# Side-chain requirements of a minibinder against CarD

A methionine, flexible and hydrophobic, lies on a strand in the site considered here on CarD, a bacterial transcription factor that binds RNA polymerase. Facing it is a 68-residue minibinder. Binding has not been measured: all structures and outcomes below are computed predictions.

CarD sequence: MFKNFRVGDMTVYPTQGVAEVLGIESREVAGNQTTFYMLRLIDSDRRIMIPLNKALSVGLRQVISEDEVQAVMGLLKTKPAKLTRQNWNRRYRGYLDKLKTGSLYDVAEVLRDLYLLRYEKPLSFGEKRLLDTARELLTTEISVATSADMKGIQDEIDDIFPPPEYELQAAAKNAEEDSTPSKKS

Starting binder: QSLREYEEVEILRQILATLRLFRAPIDPDEARRYRALLERSGASEAYKRENRAVIDENYEVYLEEQRQ

Folding the sequences together gives this model.
């Protein structure tokens, strides 16, 4: 059952992240008294108005529980249930559709899939942006849900998905160019 | 009063932008009321044309959901 938010509550606005409810205001719009949530995205400080009767349709939801955090982190460690080879445009649209659902489980699936794709080939610029977006959405909400440091959560995710060989080779090349004897001697 | 009209149309614009982004349905009563507000507003014809298209598109989402 959808629960109405109160001023000061943290809510999740799909694709945009965690928002604070700053106020609940009513105005007459198009002949009807309409009540709105006044939201502030915590990362960007952007303000958004959402009619209460549209909150469910746009996917506004509570921040996940700590038990759900454990489930989401566990999902990152699983293999995808289905793998289809699709061209980039169809995969990109599929990822966007998942992000728009507002489910952190869907966000985690997008993040996992992009990390796994990274092992097959370097990600394109668009794929890197999607990965960064999914990663930020996941870490921000988990940080709010657990009151934990974002860096620690990011490190945990990075430990699940170690860098592919070609990234290690690139890093080794850069270290050789910049390298000095690593220990004092 | 004209201040209230600007505010009301601006709120409608924000509603429509959000609904378009998430493909949220607009039911028949909302569509009728939003169209009426949009058309009687002092907004430019280009603005009206654009937002009329949003209302139509999201009303189509409603119709699709009724068919399922």
């Amino acid at each position: 059952m959808f629960k109405n938010f109160r001023v000061g509550d943290m809510t999740v606005y799909p694709t945009q992240g965690v928002a604070e409810v700053l106020g609940i205001e009513s105005r007459e719009v198009a002949g009807n008294q309409t009540t709105f949530y006044m939201l502030r995205l915590i990362d960007s400080d952007r303000r958004i108005m959402i009619p209460l009767n549209k909150a469910l349709s746009v996917g506004l939801r509570q921040v996940i529980s700590e038990d759900e955090v454990q489930a989401v982190m566990g999902l990152l460690k699983t293999k995808p249930a289905k793998l289809t080879r699709q061209n980039w445009n169809r995969r990109y649209r599929g990822y966007l559709d998942k992000l728009k659902t507002g489910s952190l489980y869907d966000v985690a699936e997008v993040l996992r899939d992009l990390y796994l794709l990274r092992y097959e080939k370097p990600l394109s610029f668009g794929e890197k942006r999607l990965l960064d977006t999914a990663r930020e959405l996941l870490t921000t909400e988990i940080s709010v849900a657990t009151s934990a440091d974002m860096k620690g959560i990011q490190d945990e995710i990075d430990d699940i998905f170690p860098p592919p060989e070609y990234e290690l080779q690139a890093a080794a090349k850069n270290a050789e160019e910049d390298s000095t004897p690593s220990k004092k001697s | 009063q004209s201040l209230r009209e600007y505010e009301e149309v601006e709120i409608l614009r924000q509603i429509l932008a959000t609904l378009r982004l998430f493909r949220a349905p607009i039911d028949p009563d909302e569509a009728r009321r939003y169209r009426a507000l949009l058309e009687r507003s002092g907004a430019s014809e280009a603005y009206k044309r654009e937002n009329r298209a949003v209302i139509d598109e999201n009303y189509e989402v409603y119709l699709e959901e009724q068919r399922q």

Target residues are introduced with the name CarD, as in that methionine, CarD M49; all others are the binder's. Each mutant is made from, and compared with, the template, meaning the best design so far.

## The first helix and its flanking loops

The first mutant combines T18->V and F22->H. T18 grazes CarD Y13, M49 and V58, while F22 rests against CarD Y13, P14 and V58. With these mutations, the complex is predicted to form far more readily, and the mutant becomes the template. H22 keeps the ring packing and adds hydrogen bonds to CarD Y13 and the CarD V58 backbone. V18 brushes a largely hydrophobic patch, and R4 gains a salt bridge to CarD E28. A ring that both packs and hydrogen-bonds plausibly helps, though the two mutations cannot be separated.

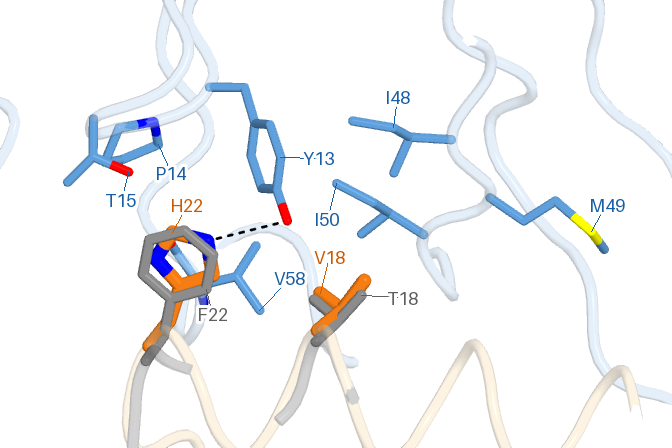
F22->H and T18->V, with old side chains gray and new ones orange, beside CarD Y13, P14, I50 and V58 in blue. Throughout, dashed lines are the polar contacts of just the one model drawn; the text follows the consensus of the predictions, so the two can differ.

In Y6->F, Q14->H and P25->D, the tyrosine has no steady contact, the glutamine grazes CarD M49, and the proline's backbone hydrogen-bonds to CarD K54. Together these mutations yield a far looser predicted binder. The mutant cannot be placed reliably, so contacts offer no explanation.

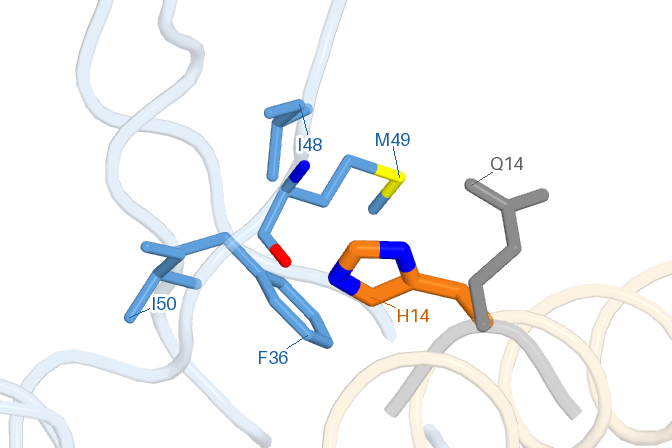
Q14->H, laid onto the earlier design's pose, near CarD F36, I48, M49 and I50.

Y6->F and E7->S alter two N-terminal loop residues that lack steady contacts in the template. The modelled hold on CarD is tighter, and both are carried forward. F6 packs against CarD M49 and makes a backbone hydrogen bond to CarD R27, which S7 skims. L3 settles onto CarD E25 and S26, while R4 loses its salt bridge. The gain probably comes from the loop lying along the target strand.

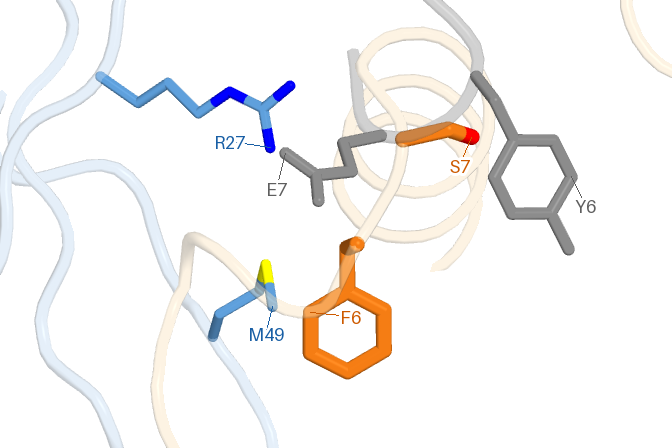
Y6->F and E7->S near CarD R27 and M49, with the old binder laid onto the new pose.

Q14->H and P25->D are next applied as a pair, where Q14 now packs against CarD M49 and P25 still bonds to CarD K54. They leave a much weaker predicted binder. Both contacts survive, but I15, L19 and A24 lose their packing on CarD P51, K54 and S57, respectively. Removing proline's rigidity may unsettle this stretch, although the histidine could also contribute.

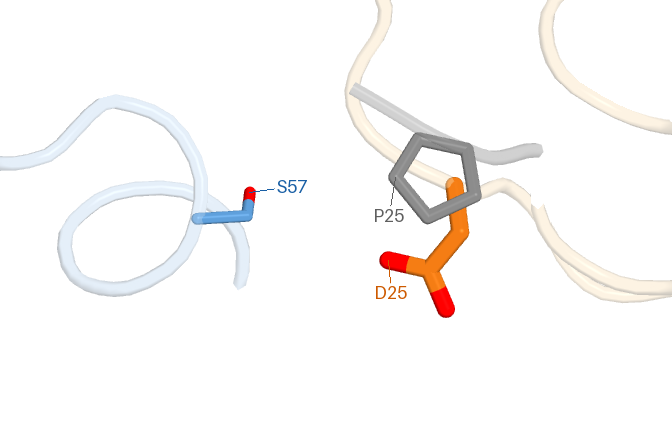
P25->D beside CarD S57.

## The N-terminal loop and the target strands

Q1->Y and F6->E replace a glutamine that grazes CarD E25, M38 and R47 and the phenylalanine on CarD R27 and M49. Carrying both, the binder is impaired in predicted binding. Neither new residue holds a steady contact, and L3 leaves CarD S26. A carboxylate is probably a poor substitute for a ring against methionine.

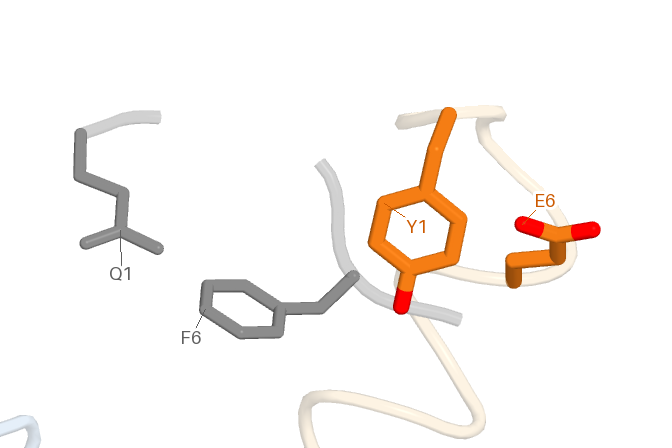
Q1->Y and F6->E, with the old binder laid onto the new pose and no CarD residue close enough to draw.

L3->I changes a residue spanning CarD E25, S26, R27, F36, M38 and M49, and R33->I changes one that bonds to the CarD A30 backbone and packs against CarD A30 and N32. The complex is expected to form less readily. I3 keeps its backbone bonds but misses CarD S26, while I33 retains only CarD N32. Isoleucine's side chain cannot donate a hydrogen bond, which may explain part of the loss.

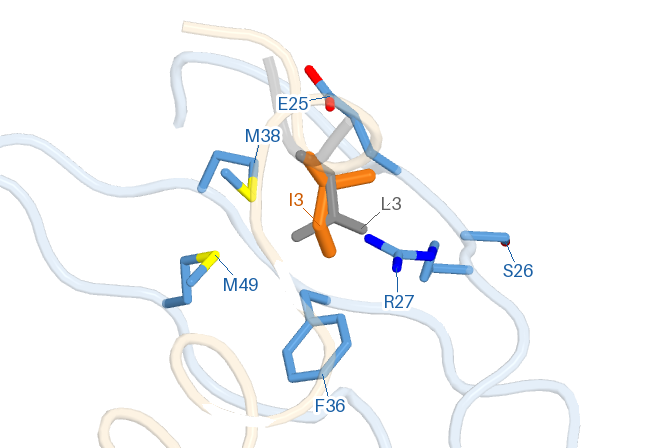
L3->I among CarD E25, S26, R27, F36, M38 and M49.

F6->P removes the ring on CarD M49, and I15->V shortens a helix residue lying on CarD F36 and P51. The pair yields a much looser binder in the prediction. P6 has no steady partner, L3 loses CarD E25 and S26, and V15 reaches only CarD F36. Proline, with its constrained backbone and no amide hydrogen, likely disrupts pairing with the strand.

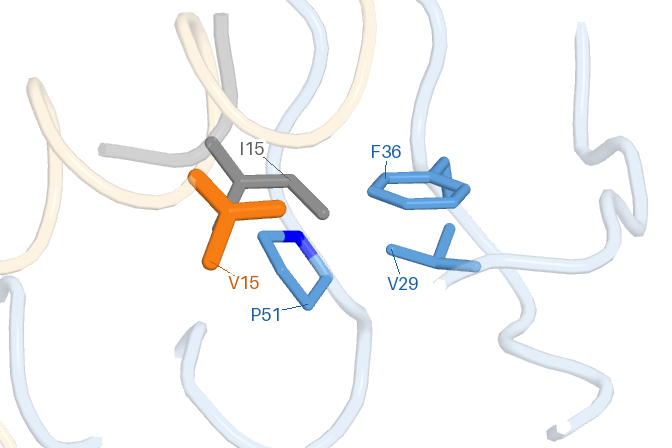
I15->V near CarD V29, F36 and P51.

## The two helices across the site

On the second helix, E30->N and Y34->W replace a glutamate salt-bridged to CarD K54 and a tyrosine resting on CarD A30. The computed hold is far looser. No dependable pose emerges, so lost charge pairing and excess bulk remain conjectures.

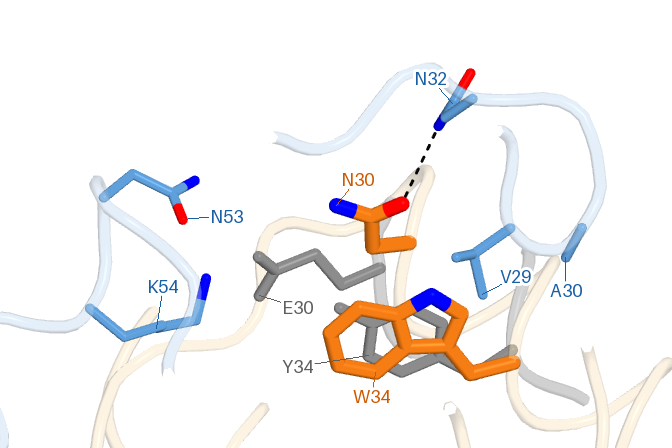
E30->N and Y34->W near CarD A30, N32, N53 and K54.

I11->Q alters a first-helix residue nestled among CarD R27, V29, F36 and M49, and L37->F alters one against CarD A30. They leave the binder far weaker by prediction. F37 keeps its partner, but Q11 merely brushes CarD R27, E28 and V29, and L3 loses contacts. A polar amide seems ill suited to this mostly hydrophobic patch.

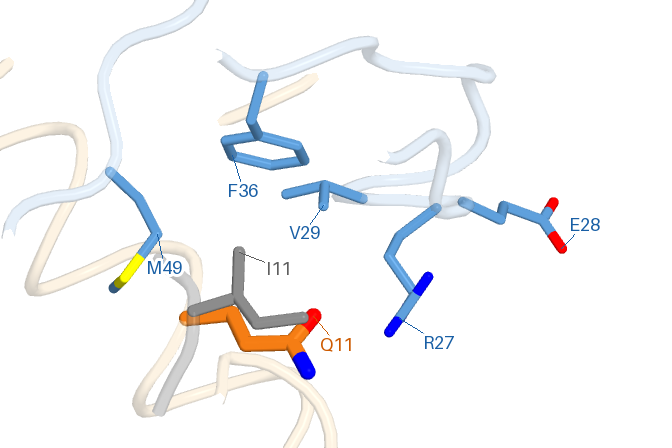
I11->Q among CarD R27, E28, V29, F36 and M49.

E8->I and V18->P both fall in the first helix, where E8 lies on CarD V29 and bonds to the CarD A30 backbone, and V18 packs against CarD I50. Carrying them, the binder is severely impaired in modelled binding. Both new residues make only glancing contacts, I11 loses CarD V29 and F36, and H22 loses its bond to CarD Y13. Proline may distort the helix, compounding the loss of the glutamate's hydrogen bond.

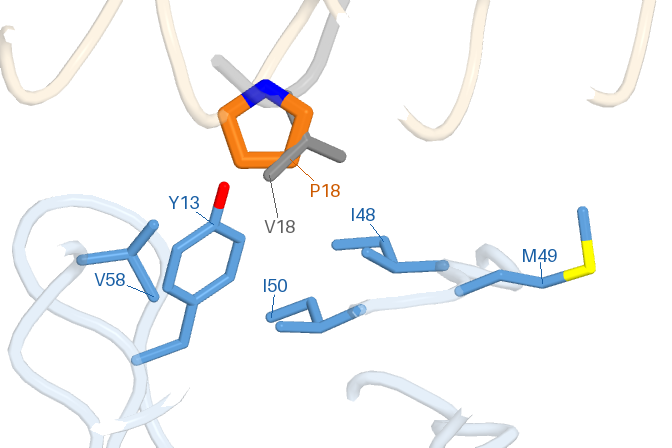
V18->P near CarD Y13, M49, I50 and V58.

F6->Y and I11->F enlarge two residues that share CarD M49 as a packing partner. If the binder undergoes both, its complex is predicted to form far less readily. The pose is too uncertain to assign contacts; crowding by a ring at position 11 is one possibility, and the added hydroxyl another.

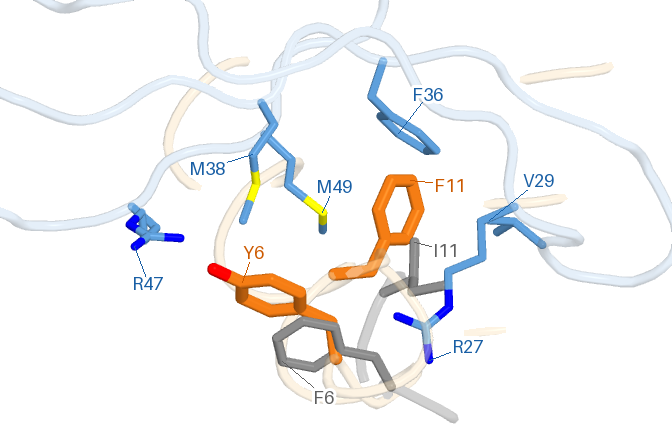
I11->F and F6->Y near CarD R27, V29, F36 and M49.

I15->V and R33->N shorten side chains that meet CarD F36 and P51, and CarD A30 and N32, respectively. They yield a looser predicted binder. N33 hydrogen-bonds to both of the arginine's partners, but V15 again misses CarD P51, and L19, A24 and Y34 lose packing. The lost packing may outweigh the added bond.

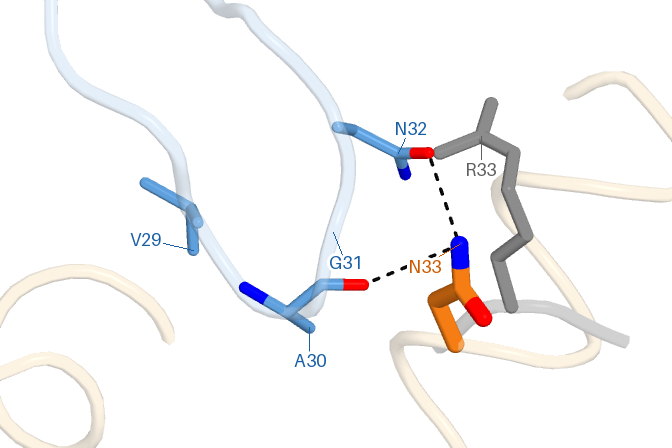
R33->N beside CarD V29, A30, G31 and N32.

I11->A truncates the residue among CarD R27, V29, F36 and M49, while H22->Y replaces the ring bonded to CarD Y13. The expected hold is much looser. A11 reaches only CarD F36, and L3 loses CarD F36 and M49. Y22 still packs, but bonds instead to CarD T15 and the CarD P14 backbone. An underfilled hydrophobic patch is a likely cause, though the tyrosine may share responsibility.

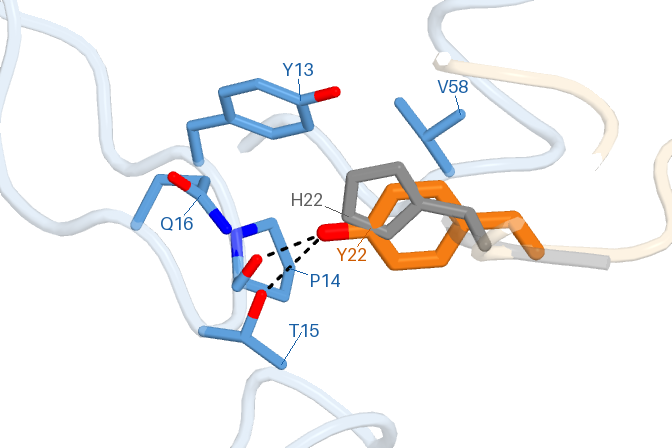
H22->Y near CarD Y13, P14, T15 and V58.

Q14->H, R23->G and L37->F change a residue on CarD M49, a loop residue without a steady partner, and a residue on CarD A30. They leave a weaker binder in the model. H14 adds CarD I48 and a bond to the CarD M49 backbone, and G23 skims CarD S57 and V58. However, F37 disengages, and packing on CarD P51 by I15 and on CarD K54 by L19 disappears. The local gains apparently fail to offset these losses.

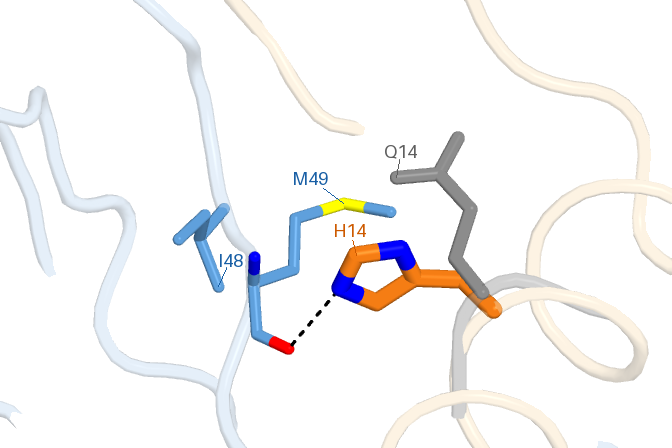
Q14->H beside CarD I48 and M49.

R4->S, I15->T and L37->F alter a loop residue grazing CarD R27, the isoleucine on CarD F36 and P51, and the leucine on CarD A30. Carrying all three, the binder is improved in predicted binding and becomes the template. T15 retains CarD P51, F37 packs against CarD A30, and S4 brushes CarD E25 and R27. S2 gains a hydrogen bond to CarD E25, while R33 stops packing on CarD A30. A better seated N-terminus may help, but the contacts do not single out a cause.

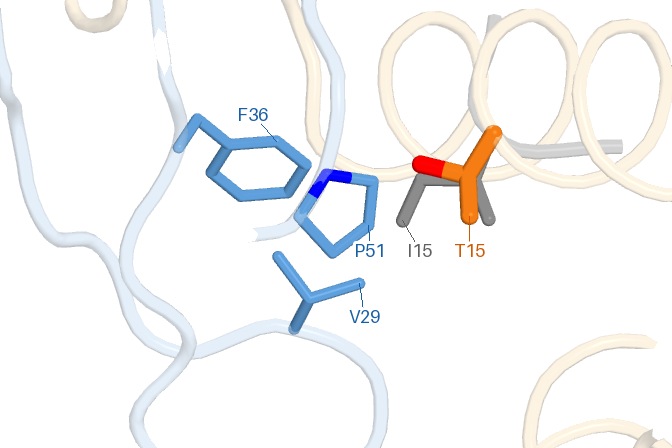
I15->T near CarD V29, F36 and P51.

## The patch around CarD F36 and M49

I11->V trims the side chain on CarD R27, V29, F36 and M49, and F37->L restores leucine opposite CarD A30. The complex is predicted to form about as readily, and the template is retained. V11 keeps CarD R27 and F36, and L37 keeps CarD A30. New packing by V18 on CarD I50 and V58 perhaps compensates for the shorter reach at position 11.

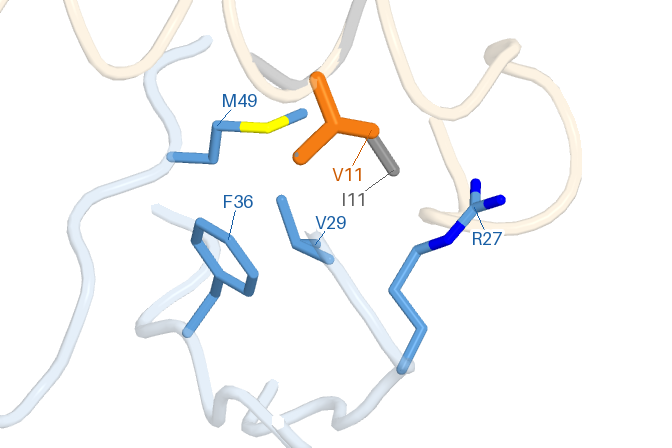
I11->V among CarD R27, V29, F36 and M49.

I11->M replaces the same isoleucine, alongside R40->T at a second-helix position with no steady contact. These yield a looser computed binder. M11 keeps CarD R27, F36 and M49 but misses CarD V29, and T40 remains unengaged. Further along, H22 loses CarD P14 and its bond to CarD V58, suggesting that the longer, unbranched methionine may shift the helix.

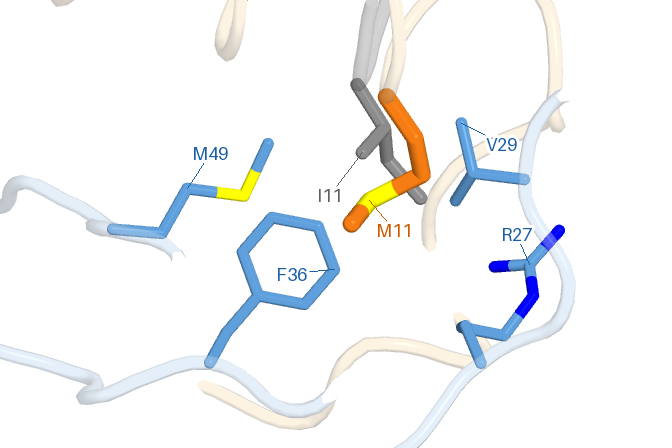
I11->M among CarD R27, V29, F36 and M49.

## The interface as a whole

The best design carries R4->S, Y6->F, E7->S, I15->T, T18->V, F22->H and L37->F. It is predicted to bind far better than the starting binder, with a confidently modelled interface.

Final binder: QSLSEFSEVEILRQTLAVLRLHRAPIDPDEARRYRAFLERSGASEAYKRENRAVIDENYEVYLEEQRQ

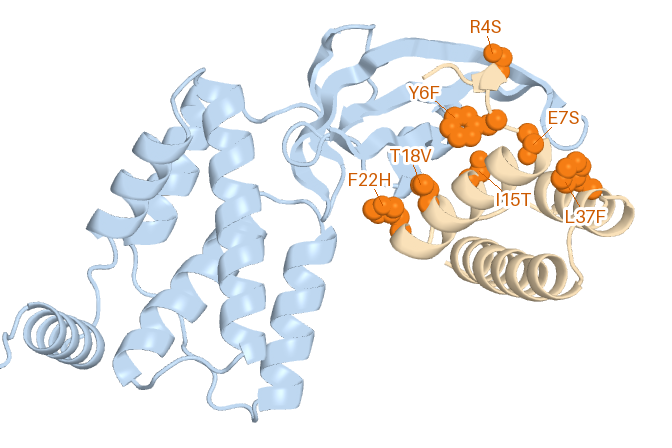
The final complex, with CarD pale blue, the binder pale orange, and side chains that differ from the start as orange spheres.

The predictions favor an N-terminal loop whose backbone pairs with CarD E25 and R27, with leucine at position 3 and phenylalanine at 6 covering CarD M49. Position 11 suits a medium, branched aliphatic residue, either isoleucine or valine. Further along the helix, they favor threonine at 15 against CarD P51, valine at 18, and histidine at 22, which both packs and hydrogen-bonds at CarD Y13 and V58. Polar contacts frame this core: E8 and R33 bond to the CarD A30 backbone, and E30 pairs with CarD K54.

The predictions disfavor proline at 6 or 18, glutamate at 6, valine at 15, and a polar, tiny, aromatic or long side chain at 11. They also count against Q14->H with P25->D, and E30->N with Y34->W. Because every mutant combines mutations, each single-position preference remains an inference.